# Single edits to a minibinder designed against ClpS

The target was an adaptor protein ClpS core domain-containing protein from Ktedonobacterales.

Target sequence: MSNCLPPSLSTQLETAQREALPQTHVEPLRPHAVILHRDEYHYDRLDYVAEALMTVVGVLSLERARGIAEAAFTIGQAVVIVCPMETAEHYQECLSTYGLTVTVEAK

Starting binder sequence: SKKAKKNAKKNAKEDAEIILGISDKEADDFADIFEESYDENPEYEIGEDEGPDSPNFMAIWIIAIKKFAPYLKAKKAASQ

Structure prediction before any mutation:
């Protein structure tokens, strides 16, 4: 029955071998806003816009996507979602393939 | 139904601040327009347990957006 041994000192050697460099410049991840803008080509196709929003940003219900689309095209722009930068850039790229005008802004 | 209206108005203000990126004061103005639109459209009844993603909530929200938009455009035009 060999499973009752206390932890060994080999943990110290593993730590020294794996290096544990201090991270003095770890910046917190900034939230980014994904912003949908009005364009000249989709103002009478808001169901298409809403479906694109819901498809790309899967957490959006269809009704919320419709509200965002209406706001963007009635007022000029609307925030789709606030998320980390890498995710926001992915959403912007995907929405651009639907022909939508989307920007990403740091919050 | 007074509780349902109060809850819906609160949700509409919060959504406007986030989605439109407007100030708290501007969101209060939007909420007043939402409440008016709620009263004018009884066919879009919002239940007390209904959230801001419901079809009836969003229908009224969109009506309010259309009423609110000229107000915002006038303010933005003054800055041009």
């Amino acid at each position: 029955m060999s499973n009752c041994l206390p932890p060994s000192l080999s943990t110290q050697l593993e730590t020294a071998q794996r290096e544990a460099l201090p991270q003095t410049h770890v910046e917190p991840l900034r939230p980014h806003a994904v912003i949908l803008h009005r364009d000249e080509y989709h103002y009478d196709r808001l169901d298409y816009v809403a479906e694109a929003l819901m498809t790309v940003v899967g957490v959006l219900s269809l009704e919320r996507a419709r509200g965002i689309a209406e706001a963007a095209f009635t007022i000029g722009q609307a925030v789709v979602i606030v998320c980390p930068m890498e995710t926001a850039e992915h959403y912007q790229e995907c929405l651009s393939t639907y022909g939508l005008t989307v920007t990403v802004e740091a919050k | 139904s007074k509780k349902a209206k109060k809850n819906a108005k609160k949700n509409a203000k919060e959504d406007a601040e986030i989605i439109l990126g407007i100030s708290d004061k501007e969101a209060d103005d939007f909420a007043d327009i939402f409440e008016e639109s709620y009263d004018e459209n009884p066919e879009y009844e919002i239940g007390e347990d209904e959230g801001p993603d419901s079809p009836n909530f969003m229908a009224i929200w969109i009506i309010a957006i259309k009423k609110f938009a000229p107000y915002l455009k006038a303010k933005k035009a003054a800055s041009q």

All structures and effects on binding described here were computed, and none was tested experimentally.

## Trial 1. Position 76

Changing K to F at position 76, in helix 3 of the binder, had a negative predicted effect. K76 had made no lasting contact with the target, whereas the phenyl ring lay against target I75 and Q77. Binder K66 also formed a salt bridge with target E70. These added contacts did not explain the decline, and the starting design remained the template for the next edit.

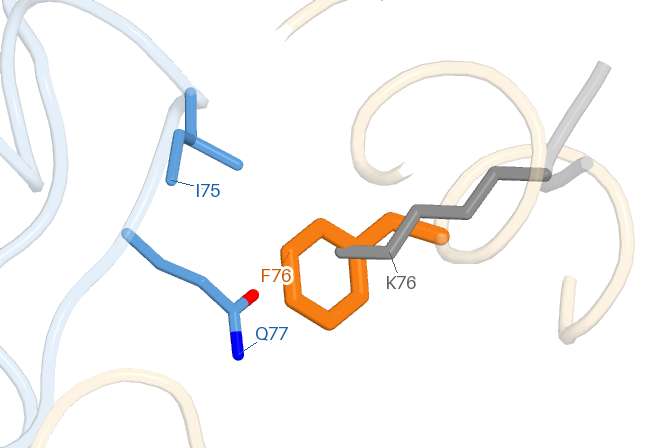
K to F at position 76 near target I75 and Q77, with the old binder overlaid on the new pose, the old side chain gray, the new one orange and target residues blue. These views use one predicted model apiece and draw its polar contacts as dashes; the text goes by what most predictions agree on, which may be fewer bonds.

## Trial 2. Position 65

With I to L at position 65, also in helix 3, the binder was predicted to bind more tightly. I65 had rested against target A71, T74 and I75, while L65 met E70, A71 and T74. Elsewhere, binder I19 gained contact with target R64, and binder W61 lost contact with target A71. Leucine is as large and nonpolar as isoleucine but branches farther from the backbone, which may have suited the surface of this target helix. The edited design became the template.

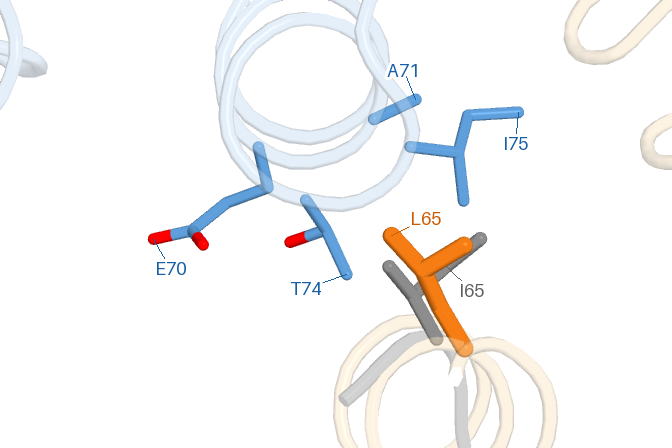
I to L at position 65, with target E70, A71, T74 and I75.

## Trial 3. Position 15

The edit D to R at position 15, in helix 1, scored far below the template and was dropped. D15 had formed a salt bridge with target R64, but the arginine variant could not be placed reliably on the target. Repulsion between two neighboring positive side chains was a plausible cause.

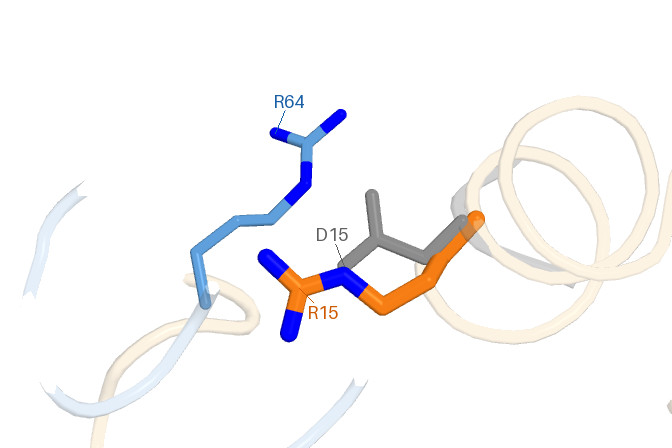
D to R at position 15, with target R64.

## Trial 4. Position 20

Changing L to E at position 20, in helix 1, gave a binder predicted to bind far more weakly. L20 had leaned on target I75. With glutamate, the binder settled in a different position, and E20 lay against target I35, Q77 and V79, close to the like charge of target E105. Binder I19 lost its contacts with target R64 and I68 and its backbone hydrogen bond to V79. Replacing a nonpolar contact with a charge probably unseated this part of the interface. The template kept L20.

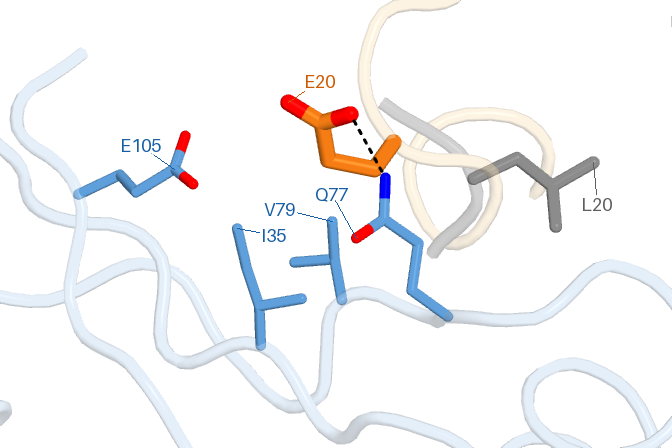
L to E at position 20, with the old binder overlaid on the new pose and target I35, Q77, V79 and E105 drawn.

## Trial 5. Position 62

The predicted effect of I to Y at position 62, in helix 3, was strongly negative. I62 had covered target G67 and E70. Tyrosine stayed against E70 and hydrogen-bonded to it but no longer met G67, while binder L72 gained contact with target I75. Glycine has no side chain and lets a partner approach closely, so a compact aliphatic residue may have fitted there better than a long aromatic one. The edit was discarded.

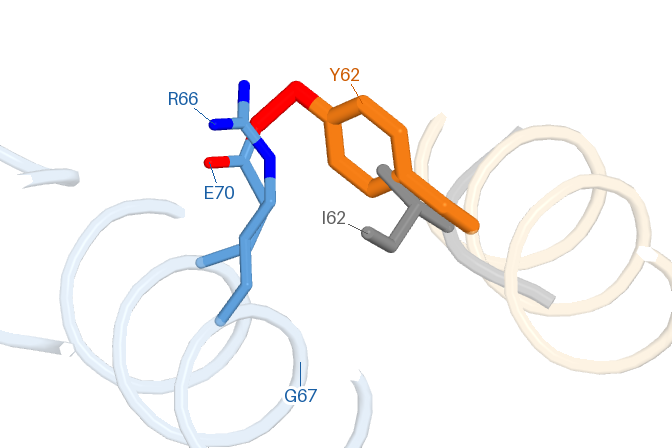
I to Y at position 62, with target R66, G67 and E70.

## Trial 6. Position 53

The edit D to Q at position 53, in the loop before helix 3, ranked worse and was not retained. In the template, D53 only grazed target S61, E63 and R64, although it had formed a salt bridge with R64 in the starting design. Q53 brushed S61 and E63 alone. The neutral amide presumably gave up an attraction to R64, which can act even without close contact.

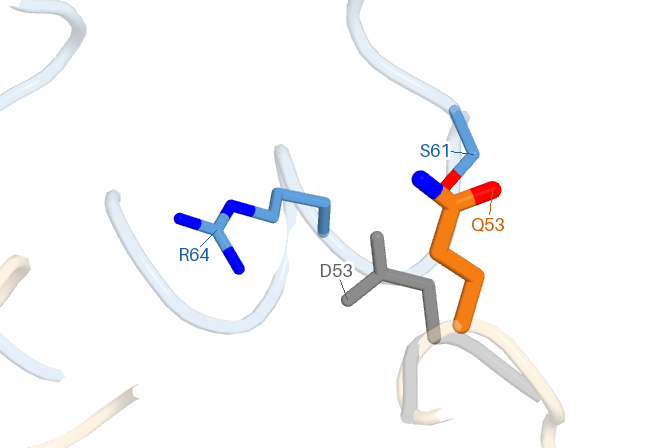
D to Q at position 53, with target S61 and R64.

## Trial 7. Position 19

With I to L at position 19, in helix 1, the binder was predicted to bind much worse. Both residues lay against target R64 and I68, and both made a backbone-to-backbone hydrogen bond with V79, in a target strand. The contacts therefore did not account for the loss, though the site may have depended on the exact branching of isoleucine. The template kept I19.

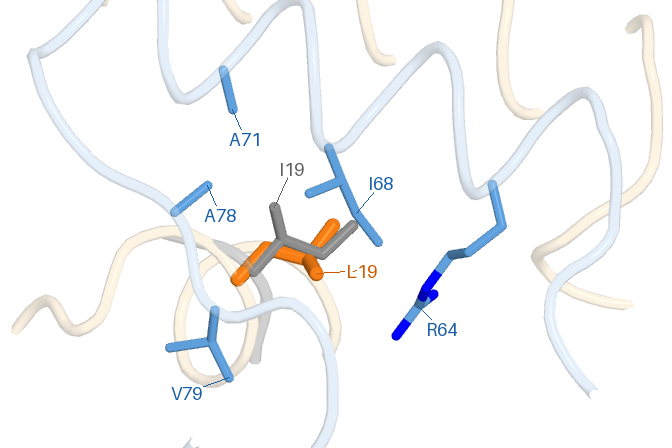
I to L at position 19, with target R64, I68, A71, A78 and V79.

## Trial 8. Position 53

Changing D to K at position 53 scored below the template. The loose approach of D53 to target S61, E63 and R64 gave way to a firmer contact between the lysine and S61 only. As with glutamine, the negative charge near R64 was gone, and the new contact apparently did not compensate. The template was unchanged.

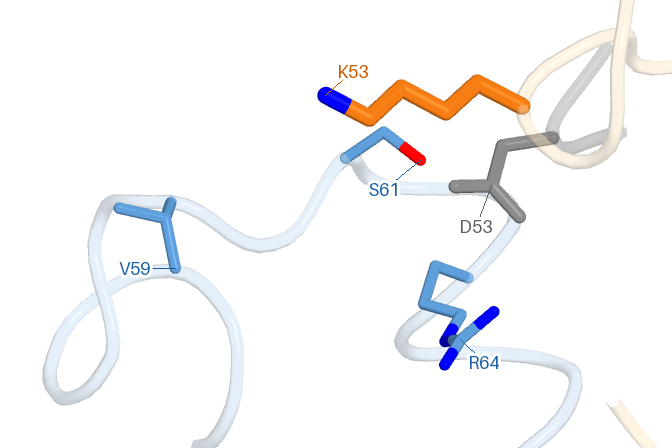
D to K at position 53, with target V59, S61 and R64.

## Trial 9. Position 19

The edit I to W at position 19 ranked far worse and was set aside. Like isoleucine, tryptophan touched target R64 and I68 and kept the backbone hydrogen bond to V79, so the contacts again offered no explanation. Together with the leucine result, this suggested that shape mattered here more than hydrophobicity or size alone.

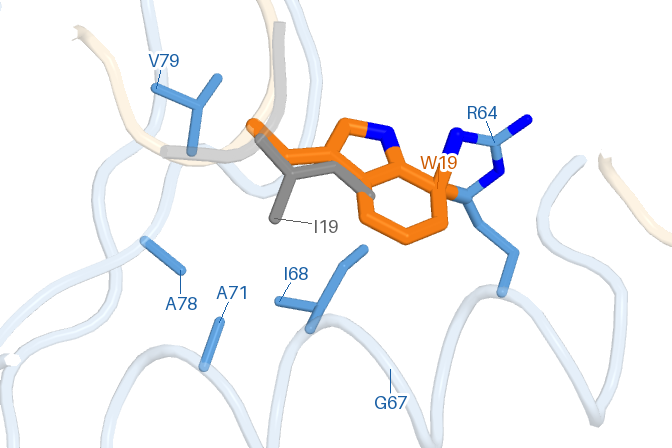
I to W at position 19, with target R64, G67, I68, A71, A78 and V79.

## Trial 10. Position 54

The predicted effect of S to Q at position 54, in the same loop as D53, was neutral. Both polar side chains only skimmed target E63, consistent with a position at the edge of the interface. A salt bridge appeared between binder K66 and target E70 without a net benefit. The edit was not carried forward.

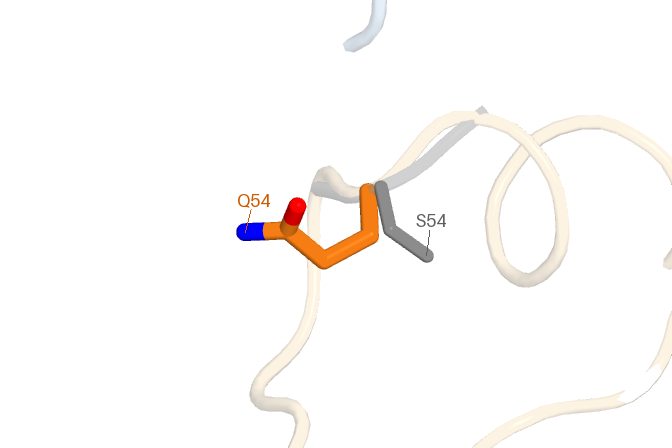
S to Q at position 54, with no target residue near enough to be drawn.

## Trial 11. Position 20

With Y in place of L at position 20, the design scored far below the template. Leucine had met target I75, whereas the tyrosine variant yielded no dependable model of the complex, leaving no contacts to compare. Since both a charged and a bulky aromatic replacement fared badly, the position seemed to prefer a medium-sized aliphatic side chain. L20 was retained.

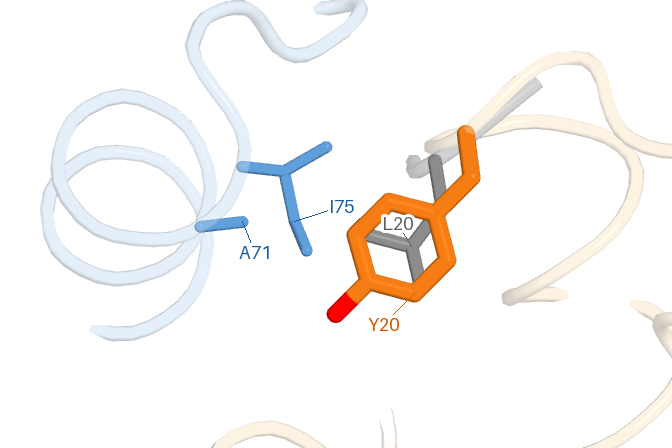
L to Y at position 20, with target A71 and I75.

## Trial 12. Position 19

Changing I to P at position 19 gave a binder predicted to bind more weakly. Proline kept the backbone hydrogen bond to target V79 but lost the contacts with R64 and I68. Binder D15 came to rest against target R64, binder I18 met target V79, and the backbone of binder P52 hydrogen-bonded to R64. These adjustments may have made the loss smaller than with leucine or tryptophan, but the template still kept isoleucine.

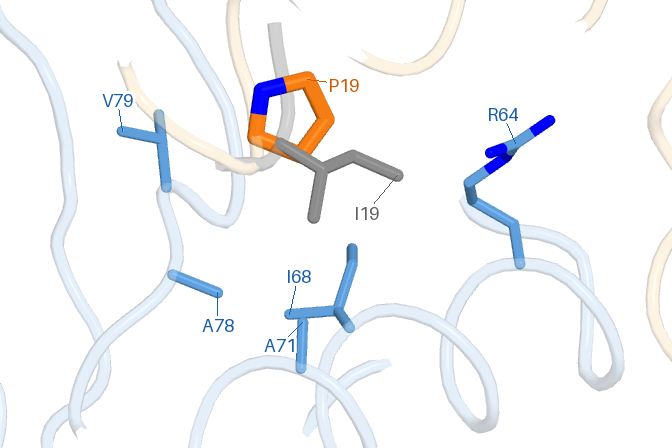
I to P at position 19, with target R64, I68, A71, A78 and V79.

## Trial 13. Position 15

With D to L at position 15, the binder was predicted to bind better. The salt bridge from D15 to target R64 was replaced by a nonpolar contact with the same residue. Binder I19 lost its contact with R64, while binder K66 lay against target E70 and formed a salt bridge with it. Arginine has a hydrocarbon stem and a flat face that leucine can cover without the repulsion expected from another arginine. The K66 bridge was unlikely to be the whole explanation, having appeared in trials 1 and 10 without a gain. This design, carrying L15 and L65, became the template.

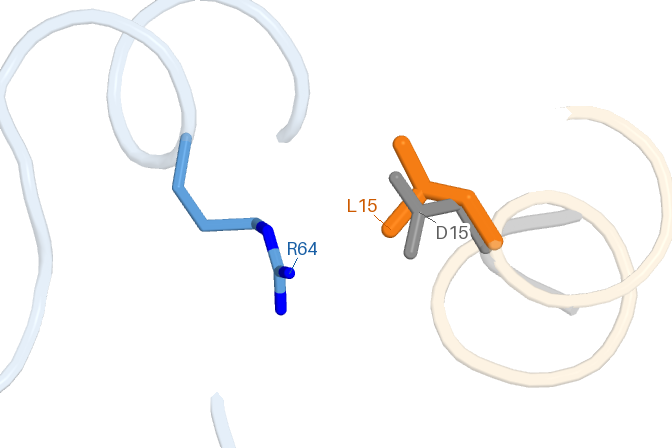
D to L at position 15, with target R64.

## Trial 14. Position 7

The edit N to Q at position 7, in helix 1, ranked level with the template. Neither amide made persistent contact with the target, so lengthening the side chain by one carbon probably mattered little. Binder M58 gained contact with target G67, to no evident advantage. The template kept N7.

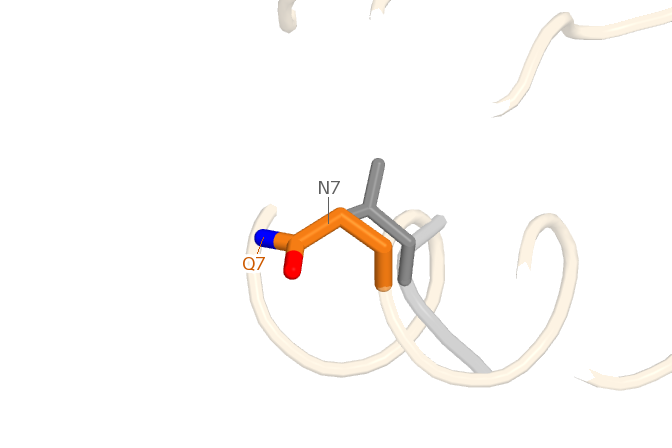
N to Q at position 7, with no target residue within drawing range.

## Trial 15. Position 18

Changing I to Y at position 18, in helix 1, left predicted binding essentially unchanged. I18 had only brushed target V79, whereas tyrosine reached target V82, lying against it and hydrogen-bonding to its backbone. The position evidently had room for a ring, but the new interactions may only have offset the cost of shedding water from the polar groups. The edit was not adopted.

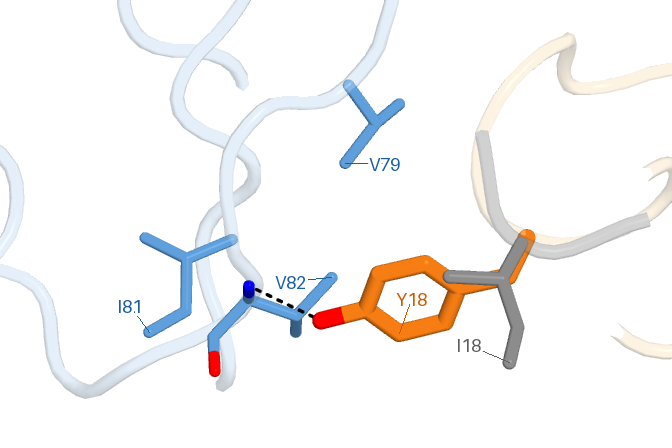
I to Y at position 18, with target V79, I81 and V82.

## Trial 16. Position 53

The edit D to K at position 53, now made on the template containing L15, had a strongly negative predicted effect and was discarded. Here D53 lay against target S61 and R64 and formed a salt bridge with R64, while K53 held no stable contact with the target. The penalty was larger than in trial 8, perhaps because R64 had come to depend on D53 as its acidic partner once D15 was gone.

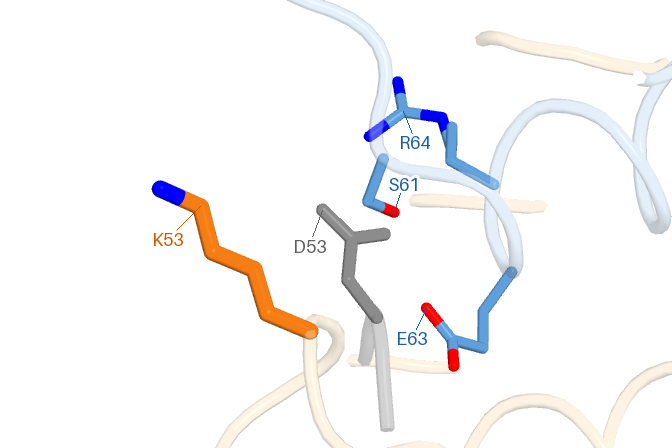
D to K at position 53, with target S61, E63 and R64.

## Final design and the target's preferences

The best design came from trial 13 and combined I to L at position 65 with D to L at position 15. It ranked far better than the starting design, and its interface was predicted with confidence.

Final binder sequence: SKKAKKNAKKNAKELAEIILGISDKEADDFADIFEESYDENPEYEIGEDEGPDSPNFMAIWIIALKKFAPYLKAKKAASQ

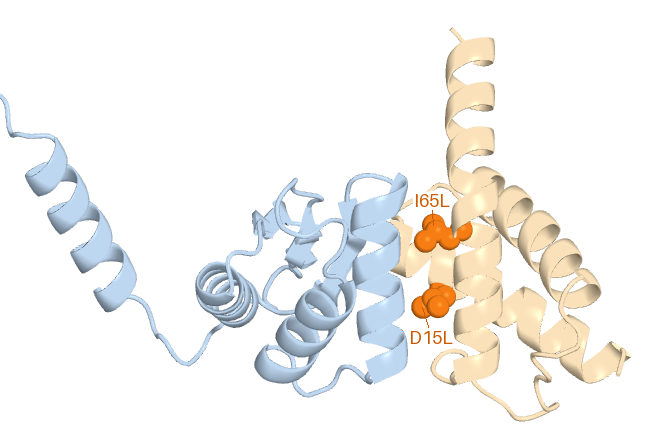
The whole final complex, with the target pale blue, the binder pale orange and the side chains that differ from the start as orange spheres.

The predictions favored aliphatic side chains of well-matched shape along the target helix running from E63 to I75. Binder L65 lay across target E70, A71, T74 and I75, and binder I62 covered target G67 and E70. Binder I19 met target I68 and anchored the binder's backbone to target V79. Exchanging isoleucine for leucine helped at position 65 but was very costly at 19, so the two were not interchangeable. Leucine was also preferred at position 20, although it was not among the final design's main contacts.

At target R64, the models favored a nonpolar partner at binder position 15 together with an aspartate at 53. Binder P55 and M58 against target E63, and the salt bridge from binder K66 to target E70, completed the interface, though those binder positions were never edited.

The predictions argued against positive charge at binder positions 15 and 53, loss of the acid at 53, an acid or proline at 20 and 19 respectively, and large aromatics at 19, 20 and 62. Edits at the peripheral positions 7, 18, 54 and 76 brought no predicted gain, even when they added contacts.